Client: What does an antibody need to hold a surface where glutamates crowd around a patch of leucines and phenylalanine?

Consultant: It has to cover the nonpolar patch while giving nearby carboxylates polar partners. That is the problem on this BRCT domain of Wolinella succinogenes DNA ligase. All structures and binding effects here are computed, not measured.

Client: The target is: PQDSPIAGKSFVITGTLSAPREHFVELLTSLGAKVVSSVSKKSDFLLYGESAGSKLEKARELGVRCVNEEELGEILES

The starting Fv is: VH: EVQLVESGGGLVQPGGSLRLSCAASGFSIGDIAAHWVRQAPGKGLEWVARILYFAGATRYADSVKGRFTISADTSKNTAYLQMNSLRAEDTAVYYCSRTYAPYGPVMEVWGQGTLVTVSS VL: DIQMTQSPSSLSASVGDRVTITCRASQDISNKLAWYQQKPGKAPKLLIYSASRLQSGVPSRFSGSRSGTDFTLTISSLQPEDFATYYCQQRYSYPRTFGQGTKVEIK

Co-folded model of the target and the binder:
Amino acid sequence: PQDSPIAGKSFVITGTLSAPREHFVELLTSLGAKVVSSVSKKSDFLLYGESAGSKLEKARELGVRCVNEEELGEILES
Amino acid sequence: EVQLVESGGGLVQPGGSLRLSCAASGFSIGDIAAHWVRQAPGKGLEWVARILYFAGATRYADSVKGRFTISADTSKNTAYLQMNSLRAEDTAVYYCSRTYAPYGPVMEVWGQGTLVTVSS
Amino acid sequence: DIQMTQSPSSLSASVGDRVTITCRASQDISNKLAWYQQKPGKAPKLLIYSASRLQSGVPSRFSGSRSGTDFTLTISSLQPEDFATYYCQQRYSYPRTFGQGTKVEIK
């Protein structure tokens, strides 16, 4: 079988999401992604919710792709 | 593999309501989304609505916005389409589909469809 | 809304023929295009996703390609079981939209 669209990709999670952070860690990990604690130029994605704060600004400055939950869904169904 | 069974279709008068169900048999892991897609007799496919399991976020085709509501009950492994203010042009076979990713690749499964006929 | 213009609307071909179906998007949709096969009385079946990636269990005679906003489904050697209607679907934005369909008939 083929890998998921996010297999091997790194995610930073920030802000308040629709479910507990642990739910998203489990979801992303089950799809082959890696969740990391801080954003860097090598990060593939920032998954952000409400009140995302400085990590969102930093990700944008570094050119890291920032996605909300709906955009995550779009990636997973590509 | 998950199998989907739609139910709730039937004959209804214009202005009426129906609730369609899309029950999944088997256990799914890594649920992503449920979709409703319809097909009028002899016509092509039209996407109707989507709900994201992990976010609850919904999207609708313009032709049904304000009249149809998609929802899901994960405890019953079932997605729903509440259809109100039905019109003749809503006559179609309604398919549900589910996307999920149990071990990496995204899987897509479809039900066999349920017929909705809106007629006087 | 993104319009998907599919051509031809129908075609007839013989077993063994190479069949090409095209789909044009009204705007850029990246590679966010799927191809479906539908046989009479059945639900659609996903063949190709992300423009060119073959879904698990789909025969290798099916392939997809992209050039800008033009997308192509190719059946390299048509088989009797390939009699069906084929639809493209864009997955770039909501609402999701399908092409009008292409009916493939075996001569």

Consultant: Numbering runs sequentially along each chain. Antibody residues are marked heavy or light; unmarked ones are the target's. Initially, heavy F54 sits against F24, L27, L72 and L76, heavy R50 and heavy R59 pair with E70, and heavy H35 and heavy T99 hydrogen-bond to E77. Each mutant is compared with the incumbent, the best design so far.

Client: What would you expect from heavy L52Y, R59Y and G104Y?

Consultant: Expect roughly unchanged binding, so the start remains the incumbent. Heavy Y52 extends the leucine's contact with E70 and G73 to E74 and E77, and heavy Y104 reaches D3, S4 and P5. But heavy R59's salt bridge is gone, which may cancel those gains.

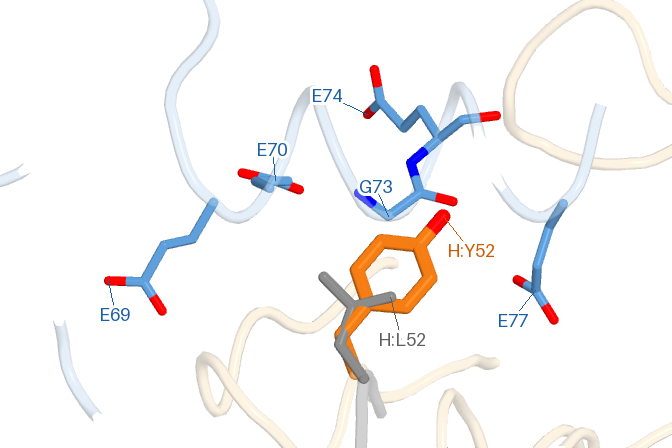
Heavy L52Y near E70, G73, E74 and E77, with the old side chain gray, the new one orange and target residues blue. Dashes in these pictures mark polar contacts in a single prediction; the discussion ignores those that don't recur across predictions.

Client: Claim: heavy R50K, F54Q, R59K and A101M make a better binder. Agree or disagree?

Consultant: Disagree; it is predicted to bind far worse, with no reliable placement. Putting polar glutamine on the nonpolar patch while shortening both partners of E70 is plausibly costly, though the blame cannot be divided.

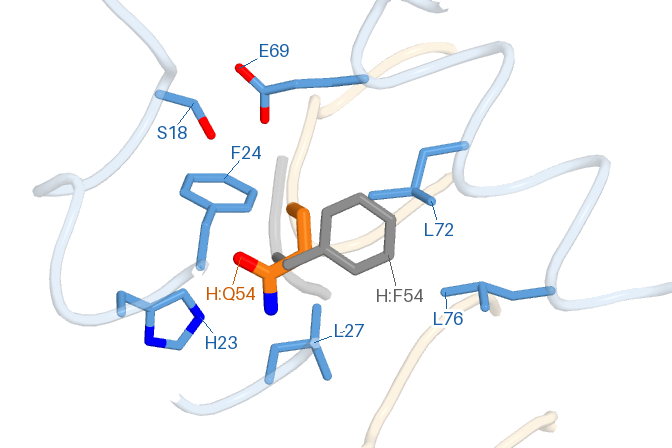
Heavy F54Q with F24, L27, L72 and L76.

Client: Suppose heavy A55T and G104N go in. What happens to binding?

Consultant: Predicted binding decreases. Heavy T55 still meets E69, and heavy N104 bonds to the S4 backbone and touches L31, where glycine only grazed. These contacts don't explain the decline; perhaps the loop needs glycine's flexibility.

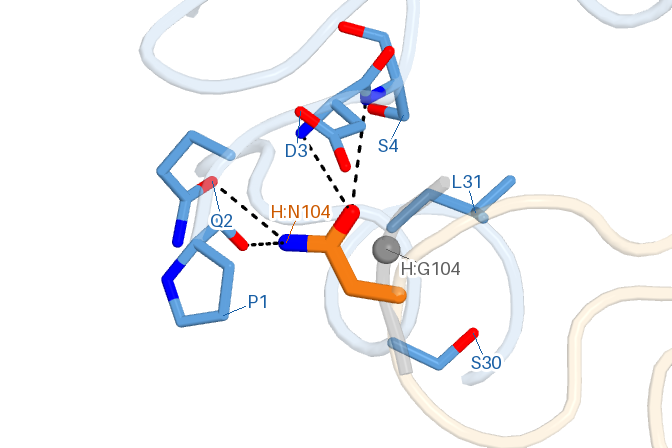
Heavy G104N with S4, S30 and L31.

Client: Would you expect heavy I32K, A55I and V106I with light Y49F to help engagement?

Consultant: No, they should hinder it greatly, and the modelled complex becomes uncertain. Heavy I32 lay against L76 and E77, and lysine may bury a charge by that leucine. Bulk at heavy 55, beside E69, is another suspect.

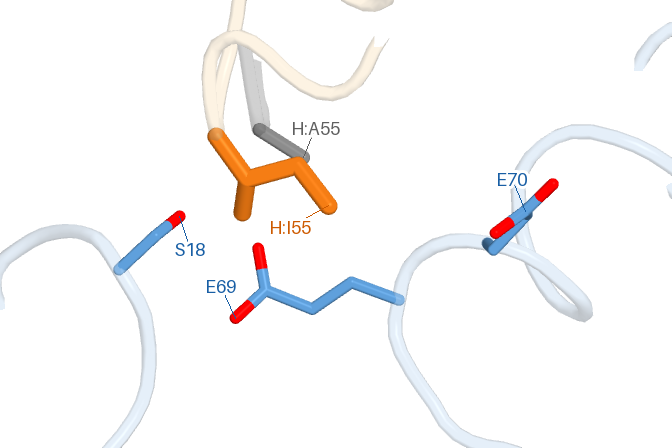
Heavy A55I, laid onto the earlier design's pose, with S18, E69 and E70.

Client: What about heavy L52D with light Y49K and L54Q?

Consultant: Expect much weaker binding, with no trustworthy pose. Aspartate at heavy 52 would face E70, probably repelling it, and light 49 gives up the ring that rested on Q2. Light L54 had no lasting contact.

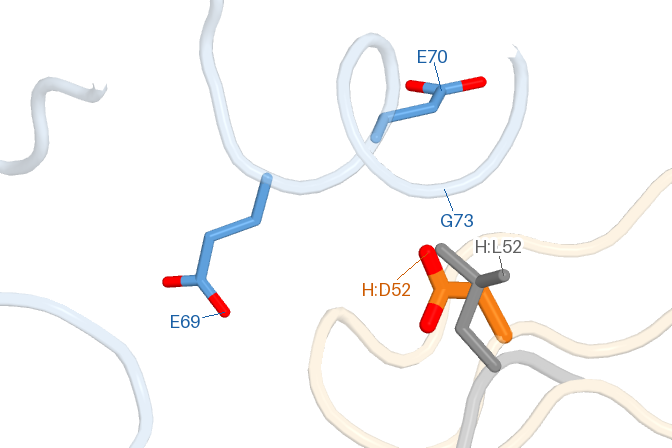
Heavy L52D with E69, E70 and G73.

Client: Claim: heavy G30L with L52Y beats the incumbent. Agree?

Consultant: Agree, it is predicted to bind better and becomes the incumbent. Heavy Y52 lies along the helix, hydrogen-bonding to E77 and the backbone of G73 and E74. The absence of a side chain at G73 probably leaves room for the ring. Heavy L30 brushes E26, L27 and S30, which glycine did not. Heavy R59 survives this time, though neither substitution is isolated.

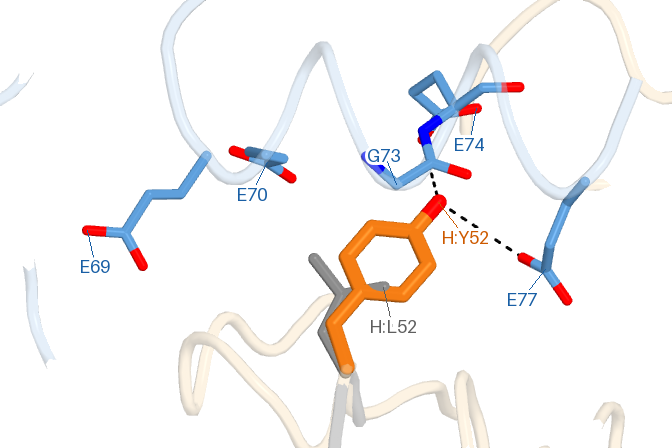
Heavy L52Y with E70, G73, E74 and E77.

Client: Now take heavy T99L, P102E and P105Y. What happens?

Consultant: Predicted binding increases, and these carry forward. Heavy L99 trades a hydrogen bond to E77 for packing, heavy Y105 rests on P1, and heavy E102 only skims S30. Backbone-to-backbone bonds appear from heavy Y103 to S30 and heavy G104 to S4. Removing the prolines may let CDR-H3 settle against the target.

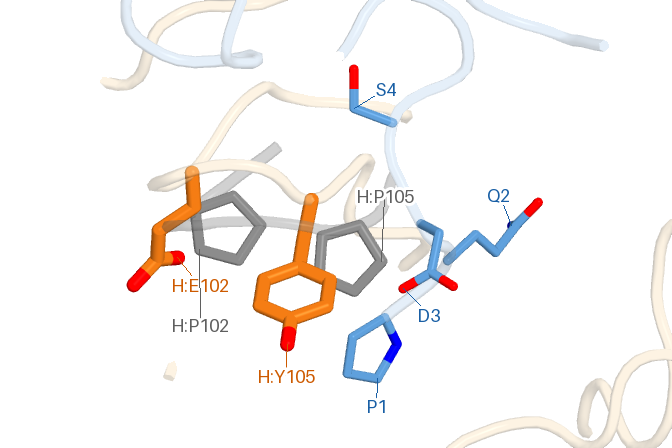
Heavy P105Y and P102E with P1, Q2, D3 and S4.

Client: Would heavy L30I, Y103R and Y105F with light Y94G help?

Consultant: No, modelled engagement seems unaffected, so the incumbent stays. Heavy I30 keeps E26 and L27, and heavy F105 keeps P1, suggesting the hydroxyl is dispensable. Heavy 103's bond to S30 and light 94's to E77 disappear without evident net cost.

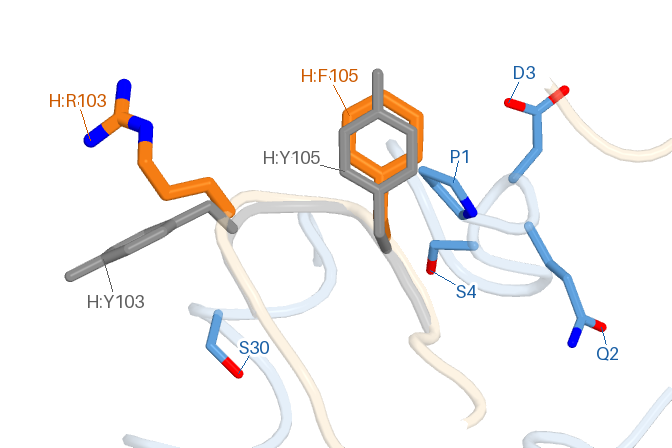
Heavy Y105F and Y103R with P1, Q2 and S30.

Client: What would you expect from heavy A55S and Y103K?

Consultant: Expect little change, and no new incumbent. Serine meets E69 as alanine did, while lysine loses the backbone bond to S30. Heavy Y52 also slips off E74, and heavy A57 off E70.

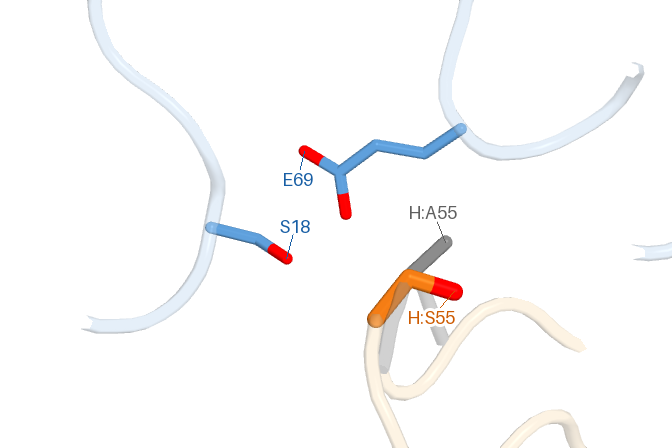
Heavy A55S with S18 and E69.

Client: Claim: heavy A55S and Y103K with light K32H improve on the incumbent. Agree?

Consultant: Disagree; predicted binding is about equal, so nothing is kept. Light H32 touches S78 more faintly than lysine did. Heavy K103 retains the S30 bond here, suggesting that bond doesn't require tyrosine.

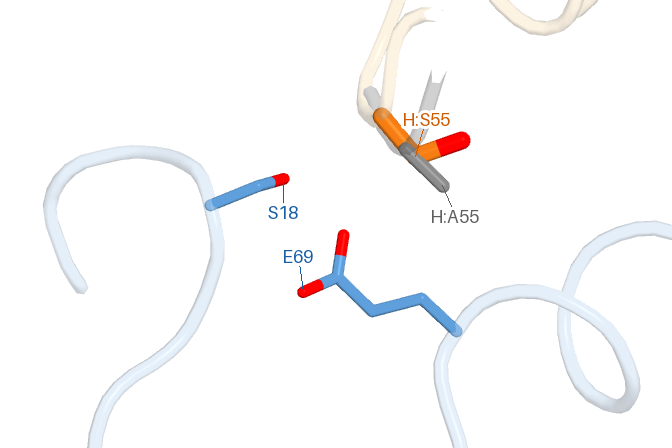
Heavy A55S beside S18 and E69.

Client: Suppose it's heavy F54L, Y103K and M107L. What happens?

Consultant: Predicted binding stays put, as does the incumbent. Heavy L54 holds F24, E69 and L72 but releases L27 and G73, and heavy A55 picks up backbone bonds to S18 and E69. Heavy L107 keeps P1, though other contacts with Q2 and D3 fade. A smaller nonpolar residue seems tolerable on the patch.

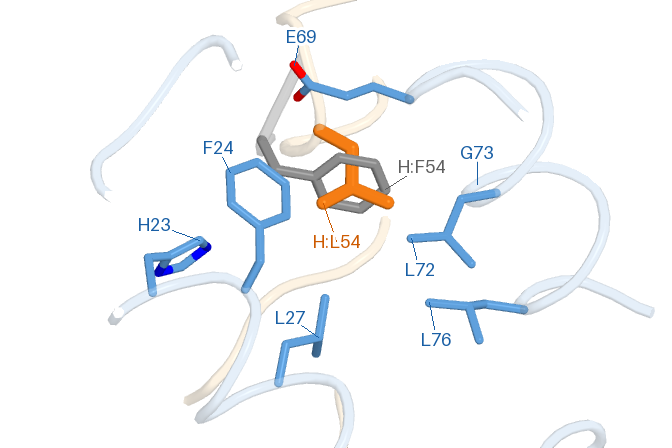
Heavy F54L with F24, L27, E69, L72 and G73.

Client: Would heavy L30V, A101Q and M107D help engagement?

Consultant: No, they should hinder it. Heavy V30 no longer reaches E26, and heavy D107 abandons P1. Heavy Q101 adds a bond to the S30 backbone, but heavy Y103 and G104 lose their backbone pairing with S30 and S4. A disturbed CDR-H3 is a plausible cause.

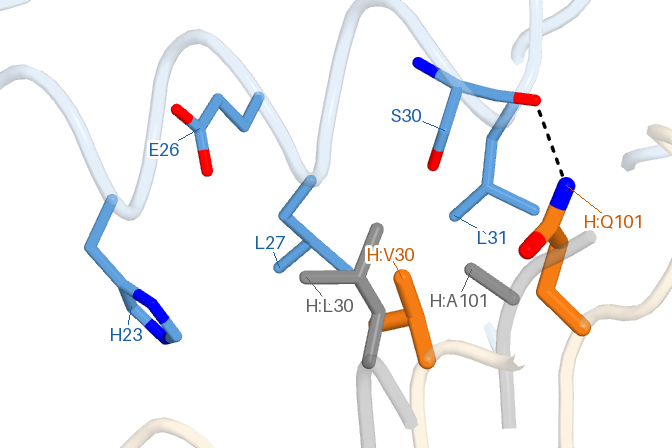
Heavy A101Q and L30V with E26, L27, S30 and L31.

Client: What would you expect from heavy H35Q and L99M?

Consultant: Expect about the same binding, leaving the incumbent in place. Heavy M99 covers E77 much as leucine did, while heavy Q35 loses histidine's hydrogen bond to it. E77 may have enough other partners to spare one.

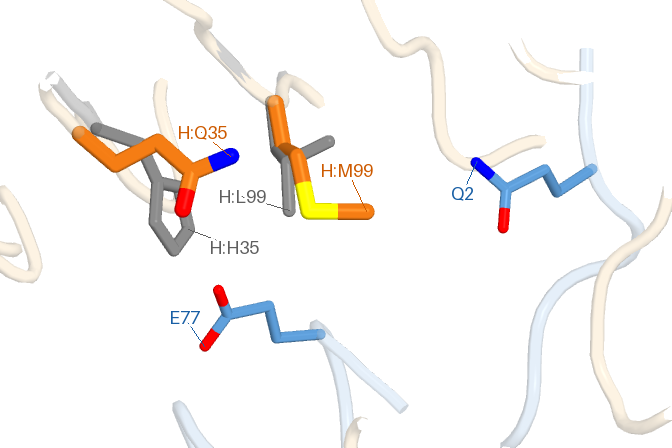
Heavy L99M and H35Q with Q2 and E77.

Client: Claim: heavy A34S, A55S and Y103K with light K32H give a better binder. Agree?

Consultant: Agree, it is predicted to bind better and takes over. Light H32 rests on S78, light S50 and light R91 gain bonds to the backbone of S78 and E77, and heavy Y105 adds Q2, although heavy F54 releases L27. The same set without heavy A34S was neutral, so that substitution tips the balance in this background. It makes no persistent target contact, so its effect is presumably indirect.

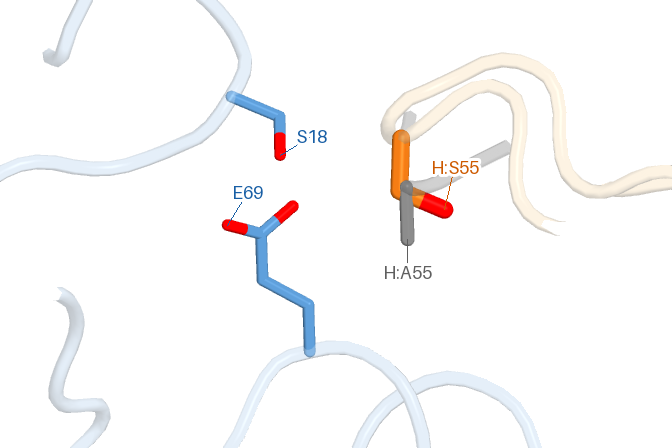
Heavy A55S next to S18 and E69.

Client: Suppose heavy Y52W, S55K and G104H go in with light Y94W. What happens?

Consultant: Predicted binding decreases. Heavy W52 still bonds to E77 but loses tyrosine's bonds to the G73 and E74 backbone, and the salt bridge from heavy R50 to E70 breaks. Heavy K55 touches E69 without pairing charges. Heavy H104 adds L31 and G32, and light W94 bonds to E74, apparently without compensating.

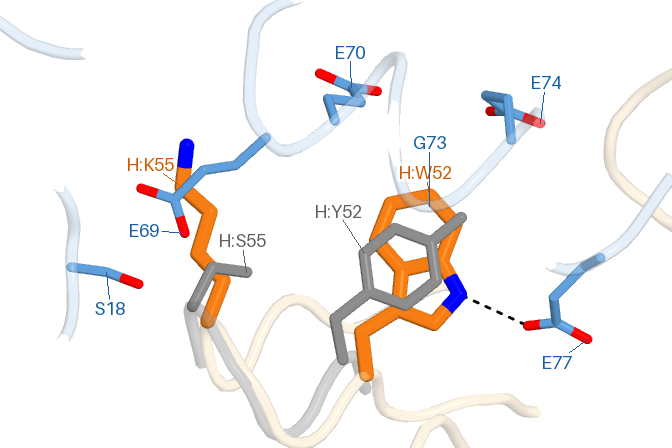
Heavy Y52W and S55K with E69, E70, G73, E74 and E77.

Client: Would heavy Y52N, F54L and Y105H with light S50T help?

Consultant: No, they should weaken engagement. Heavy N52 only grazes the helix that tyrosine gripped, and heavy R50 swaps E70 for E77. Heavy H105 bonds to the P1 backbone but leaves Q2, and light T50 loses the S78 bond. Heavy F54L was tolerated earlier, so I suspect the other substitutions, especially heavy Y52N.

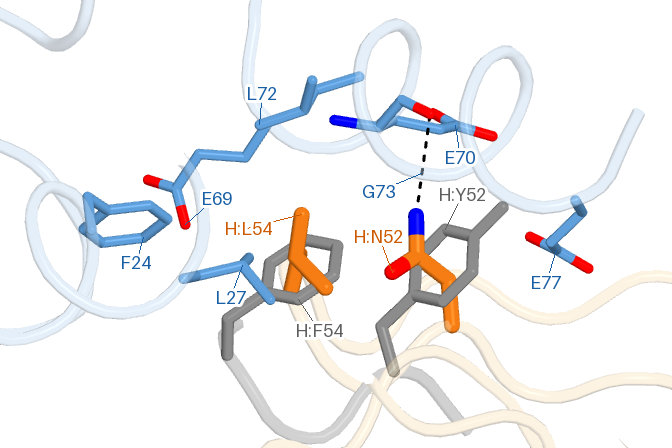
Heavy F54L and Y52N with F24, L27, E69, E70, G73 and E77.

Client: Which design comes out best?

Consultant: The one carrying heavy G30L, A34S, L52Y, A55S, T99L, P102E, Y103K and P105Y with light K32H. It is predicted to bind far better than the start, through a confidently modelled interface.

Its sequence is: VH: EVQLVESGGGLVQPGGSLRLSCAASGFSILDIASHWVRQAPGKGLEWVARIYYFSGATRYADSVKGRFTISADTSKNTAYLQMNSLRAEDTAVYYCSRLYAEKGYVMEVWGQGTLVTVSS VL: DIQMTQSPSSLSASVGDRVTITCRASQDISNHLAWYQQKPGKAPKLLIYSASRLQSGVPSRFSGSRSGTDFTLTISSLQPEDFATYYCQQRYSYPRTFGQGTKVEIK

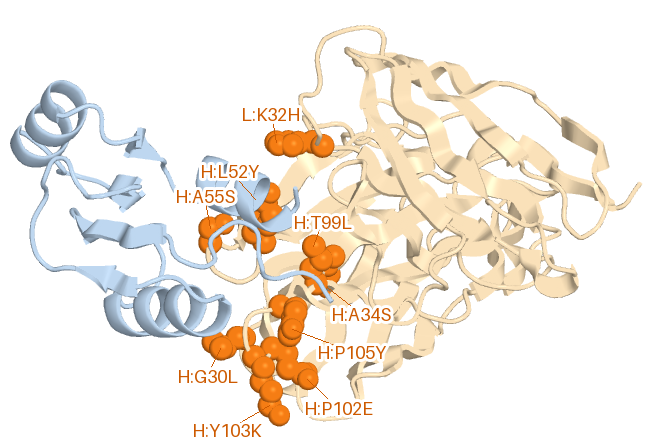
The whole final complex, target pale blue and binder pale orange, with side chains that differ from the start as orange spheres.

Client: So what does this target want?

Consultant: The predictions favor tyrosine at heavy 52, lying over G73 and bonding to the helix backbone and E77. Heavy R50 and R59 answer the charge of E70, while light R96, light Y94 and heavy H35 partner E77, the last two apparently replaceable. They favor nonpolar side chains at heavy 54 against F24, heavy 30 against L27 and heavy 32 against L76, and leucine or methionine at heavy 99. In CDR-H3, they favor glycine at heavy 104, pairing backbones with S4 and S30, and an aromatic ring at heavy 105 over P1. Heavy 55 does best small, and serine suits heavy 34.

Since substitutions came in groups, the warnings are inferences: avoid an acid at heavy 52 or 107, polar or charged replacements at heavy 54 or 32, and bulk at heavy 55. Be wary, too, of adding side-chain contacts at the expense of backbone hydrogen bonds.